# Stepwise substitution of a nanobody directed at arsenate reductase

The target was arsenate reductase (glutaredoxin) from Bacteroidota.

Target sequence: MTGIIIYHNGECSKCRGALEILQEKGIPHDVRWYLSDPLSEHELRALLDKLKMKPSDIIRKGEPVYKDQYEGKELSEEEWLQALLDNPILMERPIVEKGEVAIVARPPEKVLEMI

Starting nanobody, numbered sequentially along the chain: QVQLVQSGGGLVQAGGSLRLSCAASVRNSSIDYMGWYRQAPGKQRELVADINKHGIIDYADSGKGRFTISRDNAKNTVYLQMNRLKPEDTAVYYCHALQLRPDISAAWGQGTQVTVSS

Predicted structure:
């Protein structure tokens, strides 16, 4: 048992690639469908700590909400955190978490670093 | 084991176009994902686009609307058509392939420099 959680939005082929690797290797995992089950502030802060990344580092800048509400603005990292809480679609994916470590699994095979 | 050979790239003026190609040296068509990543100086390697064997495409934000990925399964070759290039597209572009069966295997191309001058 490895305690792997994969954060997935269901729309990205890259997200499926990492999932497919876990499935092919028979590695136990849980899936967090974060668009329908958003992360709390506590959960998001913990995940960012494990990633060793700032909120601004995981913002997807191609989303309409980014372009409409955030593009060109000078936000603090706490304001970027709030943006992620308000708009889960902004979060980079897929993210794979195990214990005290997390990674962005791009390319998908990076998930192998966790097992 | 998949071996990837890239072609294309070079120096182009802003607004110009380039087409990158990447051929896999494998006798079967079991490559599940092929795609393009790029790495600018001082930055981490980032996704540009990928395409699975069924034609499902994921574009990253940076080239969306300007870049087109396509794949020729018979030739095990992936292409990246880059239009309306900008200086910020300057990077080393890497081809990537992921094979899930019979064993999980991934490969990277050698990289090709794309330089966009203003």
């Amino acid at each position: 048992m490895t305690g792997i959680i994969i954060y997935h939005n269901g729309e990205c082929s890259k997200c499926r690639g990492a999932l497919e690797i876990l499935q092919e290797k028979g590695i136990p995992h849980d899936v967090r469908w974060y668009l329908s089950d958003p992360l709390s502030e506590h959960e998001l802060r913990a995940l960012l700590d494990k990633l060793k990344m700032k909120p601004s580092d995981i913002i997807r800048k191609g989303e309409p909400v980014y372009k409409d509400q955030y593009e060109g603005k000078e936000l603090s990292e706490e304001e970027w955190l709030q943006a992620l809480l308000d708009n889960p679609i902004l979060m980079e994916r897929p993210i794979v978490e195990k214990g005290e470590v997390a990674i962005v699994a791009r390319p998908p095979e990076k998930v192998l670093e966790m097992i | 084991q998949v071996q990837l050979v890239q072609s294309g790239g070079g120096l182009v003026q802003a607004g110009g176009s380039l087409r990158l190609s990447c051929a896999a040296s494998v006798r079967n068509s079991s490559i599940d994902y092929m795609g393009w990543y790029r790495q600018a100086p001082g930055k981490q390697r980032e996704l540009v686009a990928d395409i699975n064997k069924h034609g499902i495409i994921d574009y990253a934000d940076s080239g969306k609307g300007r870049f087109t990925i396509s794949r020729d399964n018979a030739k095990n070759t992936v292409y990246l058509q880059m239009n309306r290039l900008k200086p910020e597209d300057t990077a080393v572009y890497y081809c990537h392939a992921l094979q899930l069966r019979p064993d999980i295997s991934a490969a990277w191309g050698q990289g090709t420099q794309v330089t966009v001058s203003s």

All structures and effects on binding described here were computed, not measured.

## 1. Ser105Glu

Ser105Glu, in the binder's CDR3, ranked far lower than the starting design and was discarded. The serine had made no stable contact with the target, yet with glutamate the nanobody could not be placed reliably. The contacts did not explain this result.

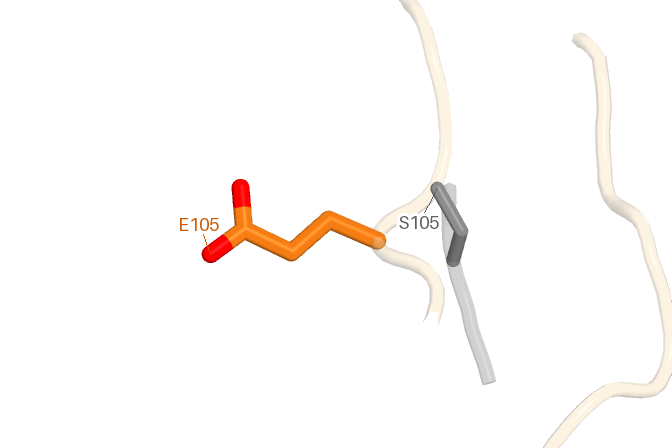
Ser105Glu, with the old side chain in gray and the new one in orange; target residues, blue in the close-ups, are too distant to appear here. These views use one predicted model apiece and draw its polar contacts as dashes; the text goes by what most predictions agree on, which may be fewer bonds.

## 2. Ala106Arg

The neighbouring CDR3 substitution, Ala106Arg, was expected to hurt severely, so the starting design remained the current lead. Ala106 had rested against target Glu109, whereas the variant had no dependable binding mode. Arginine might have paired with that glutamate, but its bulk may have been too much for the space an alanine had occupied.

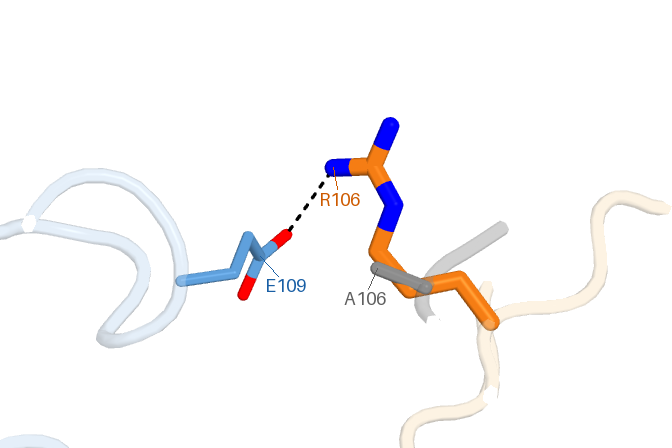
Ala106Arg beside target Glu109.

## 3. Ser29Gly/Leu100Ile

Ser29Gly/Leu100Ile ranked higher than the starting design and became the current lead. Position 29, in CDR1, made no lasting target contact as either residue. In CDR3, Leu100 had lain against target Glu20, while Ile100 also reached Ile21 and Glu24 on the same helix. Binder Lys64, in the framework, gained a hydrogen bond to the backbone of target Gly62. Isoleucine branches closer to the backbone than leucine and may have fitted the helix better, although the two substitutions were not tested separately.

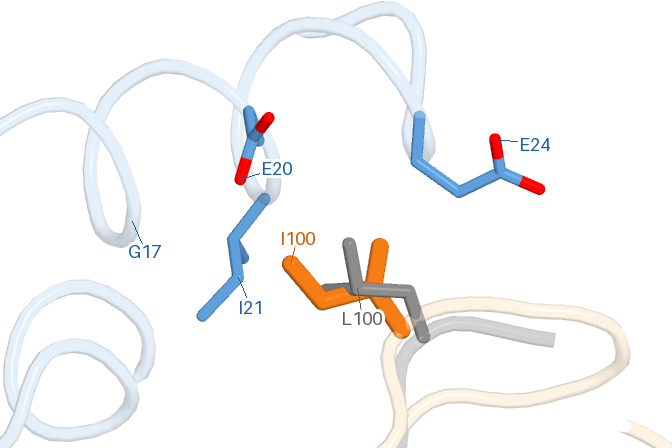
Leu100Ile with target Gly17, Glu20, Ile21 and Glu24.

## 4. Tyr33Asn/Asn52Asp/Gln99Arg/Asp103Gly

The combination Tyr33Asn/Asn52Asp/Gln99Arg/Asp103Gly was expected to help and was carried forward. In CDR1, Tyr33 had packed against and hydrogen-bonded to target Gly17 and Glu20; the smaller Asn33 only grazed target Ser13 and Lys14. In CDR2, where Asn52 had no regular partner, Asp52 met target Ser13 and formed a salt bridge with Arg16. In CDR3, position 99 remained out of steady contact, and Gly103 brushed target Glu24, which Asp103 had not engaged.

The nanobody also shifted. Its Asp50 and Asp58 gained salt bridges to target Lys14, while its Ile56 lost contact with that lysine. A closer match between the acidic CDR2 and the target's basic residues was a plausible cause, but no single substitution could be credited.

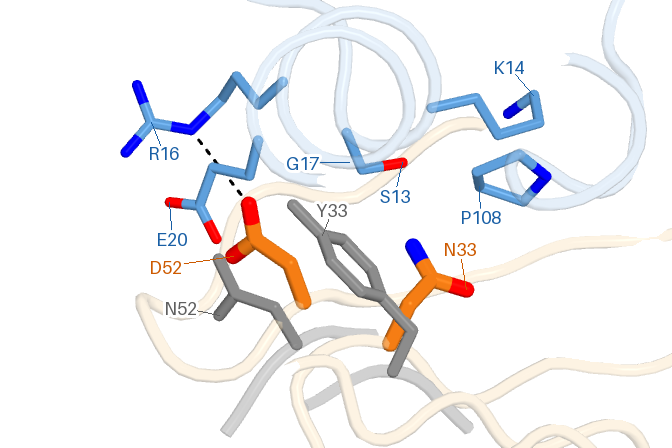
Tyr33Asn/Asn52Asp with target Ser13, Lys14, Arg16, Gly17 and Glu20.

## 5. Asp50Glu/Asp52Glu/Asp58His/Gly103Met

Asp50Glu/Asp52Glu/Asp58His/Gly103Met ranked far worse than the current lead and was dropped. All the replaced CDR2 aspartates had formed salt bridges: Asp50 with target Lys14, Asp52 with target Arg16, and Asp58 with target Lys14, Arg60, Arg93 and Arg106. The variant yielded no trustworthy complex. Glutamate keeps the charge but moves it outward, and histidine removes it, so this network was probably disturbed. Methionine also added bulk to CDR3 near target Glu24.

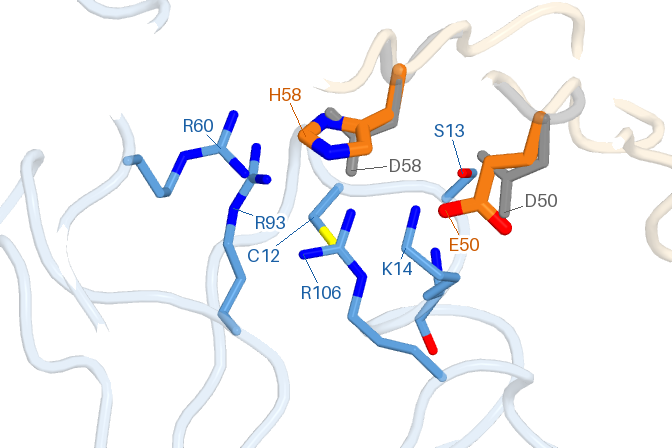
Asp50Glu/Asp58His overlaid on the earlier pose, with target Lys14, Arg60, Arg93 and Arg106.

## 6. His54Asp/Asp58Val

With His54Asp/Asp58Val in CDR2, the design ranked much lower, and the current lead was kept. His54 had no consistent target contact, whereas Asp58 had faced the target's cluster of lysine and arginines. The variant's position on the target was uncertain. Valine cannot balance those positive charges, and a new acid at position 54 apparently did not compensate.

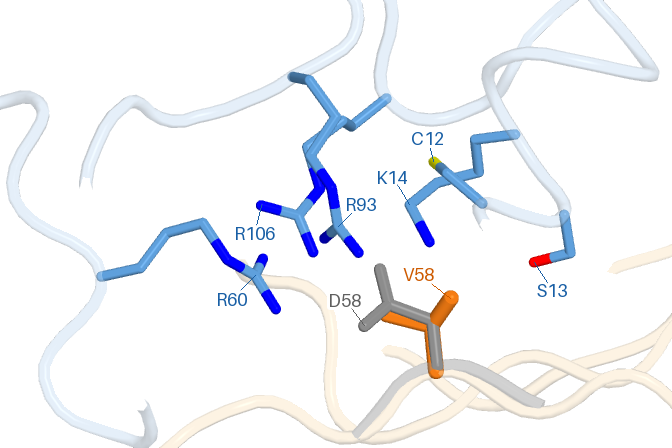
Asp58Val superimposed on the earlier pose, near target Lys14, Arg60, Arg93 and Arg106.

## 7. His54Trp/Asp58Trp

At the same positions, His54Trp/Asp58Trp was expected to hurt greatly and was not retained. No convincing pose emerged. Tryptophan can stack against arginine and lysine, but at position 58 it removed the carboxylate behind the salt bridges and may have crowded the site. A contribution from Trp54 could not be excluded.

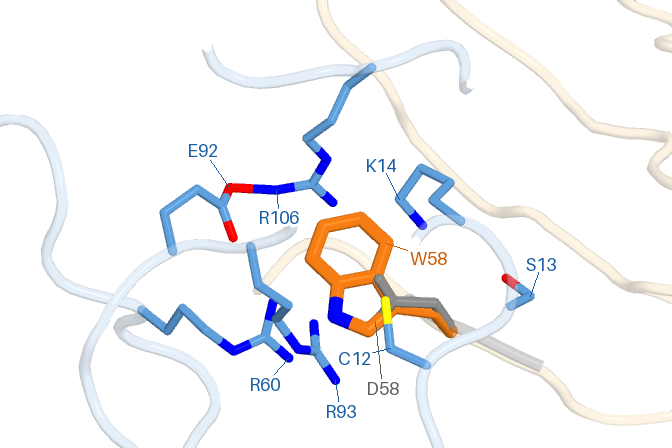
Asp58Trp placed on the earlier pose, among target Lys14, Arg60, Glu92, Arg93 and Arg106.

## 8. His96Lys

The single substitution His96Lys, at the base of CDR3, ranked far below the current lead and was rejected. His96 had lain against target Pro107 and Glu109 and hydrogen-bonded to the latter. With lysine, the complex could not be modelled with confidence. The compact ring probably supplied a shape and hydrogen-bond geometry that a flexible chain could not, even one opposite in charge to the glutamate.

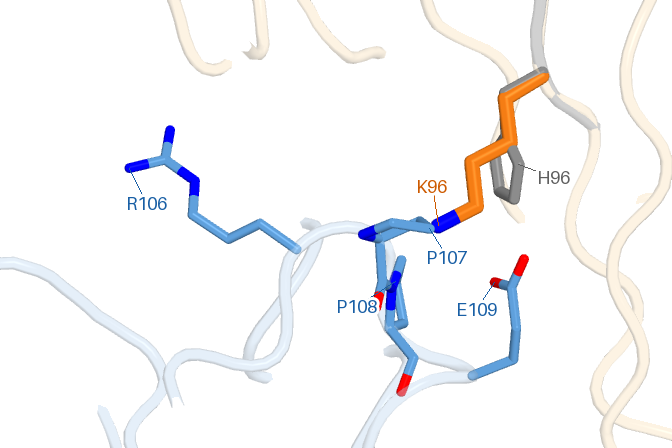
His96Lys overlaid on the earlier pose, with target Arg106, Pro107, Pro108 and Glu109.

## 9. Asp50Tyr/His96Met

Asp50Tyr/His96Met also ranked much worse, leaving the current lead unchanged. Tyrosine removed the charge that had paired with target Lys14, and methionine lacked the ring nitrogen that had bonded to target Glu109. No reliable arrangement was found, and either loss could have been responsible.

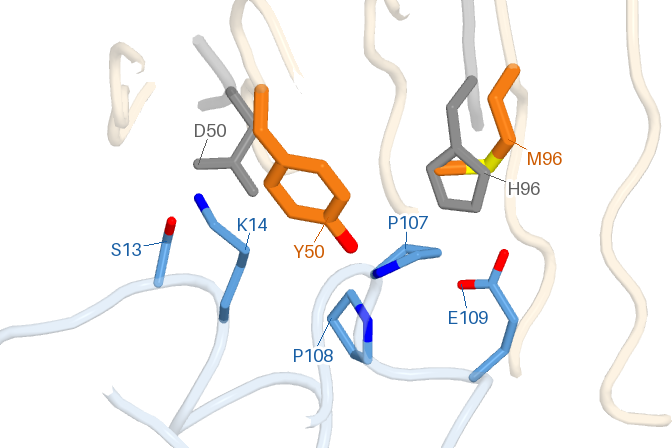
Asp50Tyr/His96Met with target Ser13, Lys14, Pro107, Pro108 and Glu109.

## 10. Asp58Asn/Tyr59Ile/Leu98Phe/Ile100Ser

Spanning CDR2 and CDR3, Asp58Asn/Tyr59Ile/Leu98Phe/Ile100Ser was expected to hurt badly and was set aside. In the current lead, Leu98 had touched target Pro108, Ile100 had covered target Gly17 and Glu20, and Tyr59 had no stable partner. The variant had no well-defined pose. Asparagine preserved the shape of Asp58 without its charge, phenylalanine added bulk, and serine removed nonpolar surface, but their effects could not be separated.

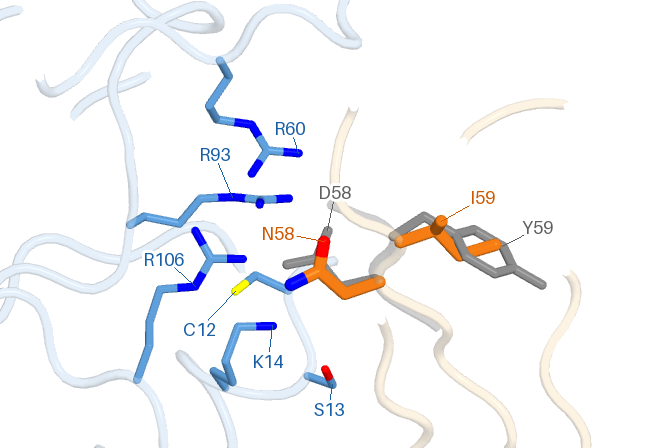
Asp58Asn/Tyr59Ile superimposed on the earlier pose, with target Lys14, Arg60, Arg93 and Arg106.

## 11. Ile100Lys/Gly103Lys

Introducing Ile100Lys/Gly103Lys into CDR3 gave a design that ranked far lower and was not kept. Ile100 had contacted target Gly17 and Glu20, and Gly103 had just reached target Glu24, so lysines might have seemed complementary. Nevertheless, the nanobody could not be positioned convincingly. Lost isoleucine packing, or the loss of a loop conformation permitted by glycine, may have outweighed any attraction.

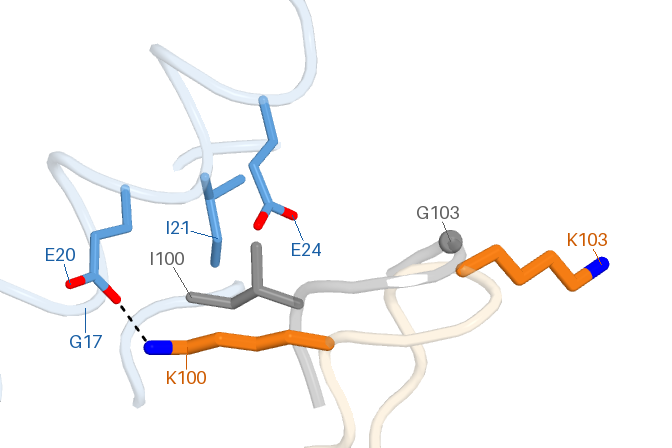
Ile100Lys/Gly103Lys with target Gly17, Glu20, Ile21 and Glu24.

## 12. Leu98Val

Leu98Val, in CDR3, ranked far worse than the current lead and was discarded. Leucine had packed against target Pro108, but the shorter valine only skimmed Pro108 and Glu109. The binder's framework residues Tyr37 and Leu47 also lost their packing against target Arg106. This suggested that hydrophobicity alone was insufficient, and that leucine's reach helped seat the nanobody on this segment.

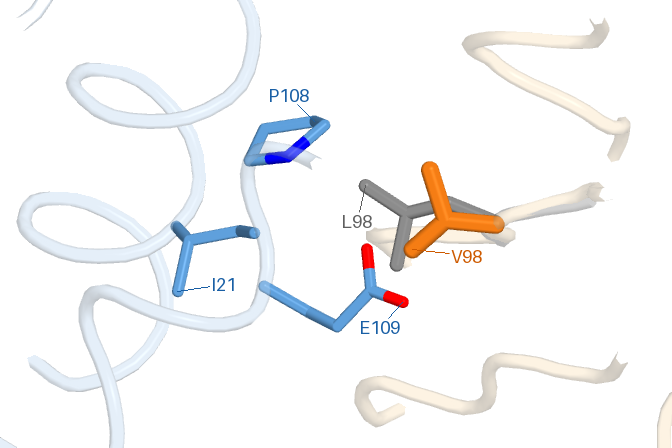
Leu98Val with target Ile21, Pro108 and Glu109.

## 13. Asp52Asn/Ile100Ser

The pair Asp52Asn/Ile100Ser was expected to hurt greatly, so the current lead stood. Asparagine could not maintain the salt bridge from CDR2 to target Arg16, and serine offered little surface to target Gly17 and Glu20. The predicted complex became unreliable, possibly through both losses together.

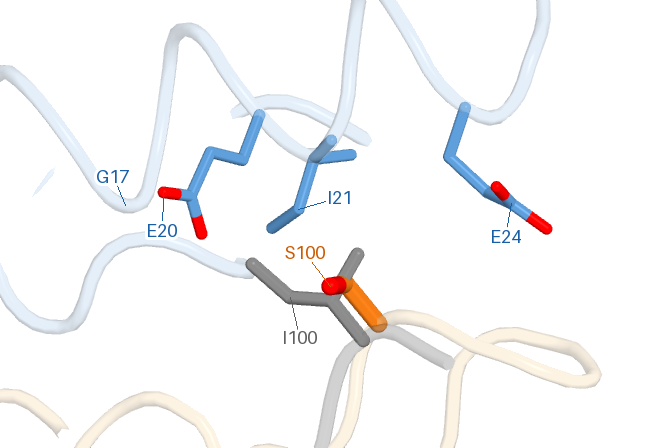
Ile100Ser with target Gly17, Glu20, Ile21 and Glu24.

## 14. Asp50Ile/Arg101Ser

Asp50Ile/Arg101Ser ranked much lower and was not adopted. Asp50 in CDR2 had formed a salt bridge with target Lys14, and Arg101 in CDR3 with target Glu20. The variant docked differently, with Ile50 against target Trp33 and Ser101 lacking a steady partner. One or both charge pairs had probably helped to orient the nanobody.

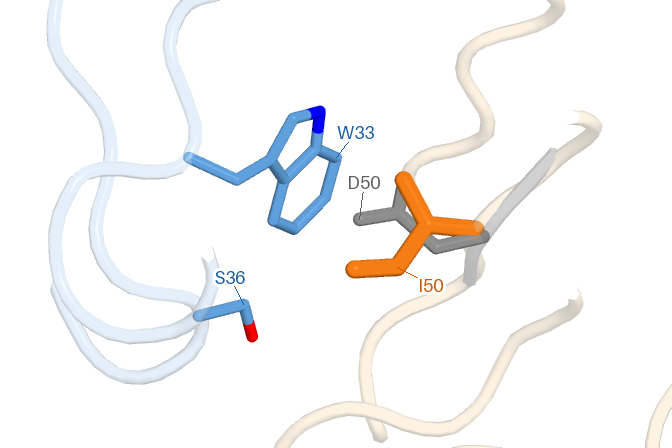
Asp50Ile with target Trp33 and Ser36, the old binder overlaid on the new pose.

## 15. Ile104Tyr

Ile104Tyr, in CDR3, ranked better, and this variant became the current lead. Ile104 had contacted target Ile21 and Glu24. Tyr104 retained target Ile21, extended to Gly17, Pro108 and Glu109, and formed a hydrogen bond with Glu109 and a backbone hydrogen bond with Glu24. Binder Ile100 additionally reached target Ser13. The aromatic ring and its polar tip appeared well suited to spanning the two helical segments of the site.

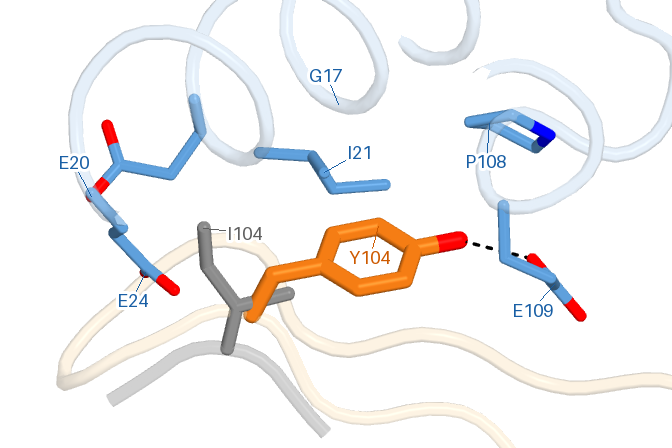
Ile104Tyr with target Gly17, Ile21, Glu24, Pro108 and Glu109, the old binder overlaid on the new pose.

## 16. Ile100Ser

On its own, Ile100Ser ranked far lower than the current lead and was rejected. Isoleucine had packed against target Ser13, Arg16 and Glu20, whereas serine offered only a hydrogen bond to Glu20. Salt bridges from binder Asp61 to target Lys61 and from binder Arg101 to target Glu20 disappeared, as did the contact of binder Tyr104 with target Gly17. Binder Asp32 also came close to the like-charged target Glu20.

Renewed contacts of binder Asp52 with target Ser13 and binder Asp58 with target Arg106 did not compensate. This step isolated a substitution shared with steps 10 and 13, and suggested that nonpolar bulk at position 100 supported the surrounding interface.

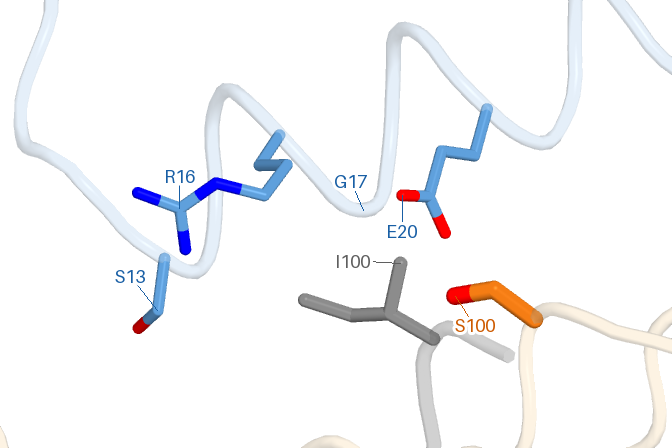
Ile100Ser with target Ser13, Arg16, Gly17 and Glu20.

## The resulting design

The best design came from step 15. It carried Ser29Gly/Tyr33Asn/Asn52Asp/Gln99Arg/Leu100Ile/Asp103Gly/Ile104Tyr, ranked far higher than the starting nanobody, and had a confidently predicted interface.

Final sequence: QVQLVQSGGGLVQAGGSLRLSCAASVRNGSIDNMGWYRQAPGKQRELVADIDKHGIIDYADSGKGRFTISRDNAKNTVYLQMNRLKPEDTAVYYCHALRIRPGYSAAWGQGTQVTVSS

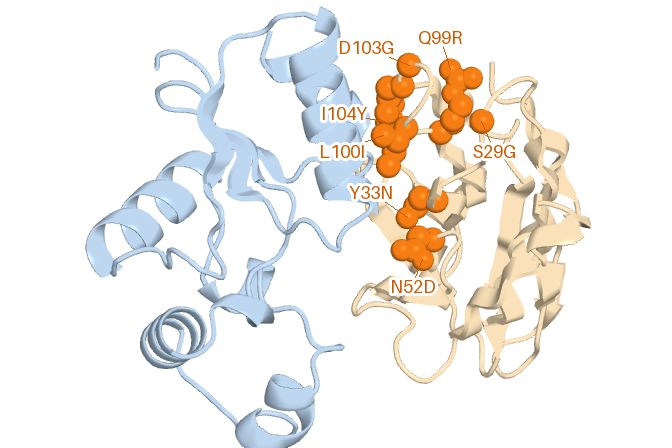
The final complex, with the target in pale blue, the binder in pale orange and side chains that differ from the start as orange spheres.

## What the predictions favored

The predictions favored an acidic CDR2 facing the target's basic residues, with binder Asp50 paired to target Lys14 and binder Asp58 to target Lys14, Arg60 and Arg93. Every variant that replaced either aspartate ranked far lower, although each carried other substitutions. The case for binder Asp52 was weaker, since its salt bridge was absent from the final model.

In CDR3, shape appeared decisive. The preferred residues were histidine at 96 against target Pro107 and Glu109, leucine at 98 reaching target Pro108, isoleucine at 100 along target Ser13, Arg16 and Glu20, and tyrosine at 104 spanning target Ile21 and Glu109. Binder Arg101 added a salt bridge to target Glu20. The framework, which was never varied, completed the modelled interface: binder Tyr37, Leu47 and Trp108 lay against the target's Arg106–Pro107 segment, and binder Asp61 and Lys64 paired with target Lys61 and Glu71, respectively.

The predictions disfavored neutralizing the CDR2 acids, shortening the side chains at binder positions 98 and 100, and placing glutamate at 105. They also argued against adding positive charge simply because a target glutamate lay nearby, as with lysine at binder position 96, arginine at 106, or lysines at 100 and 103 together.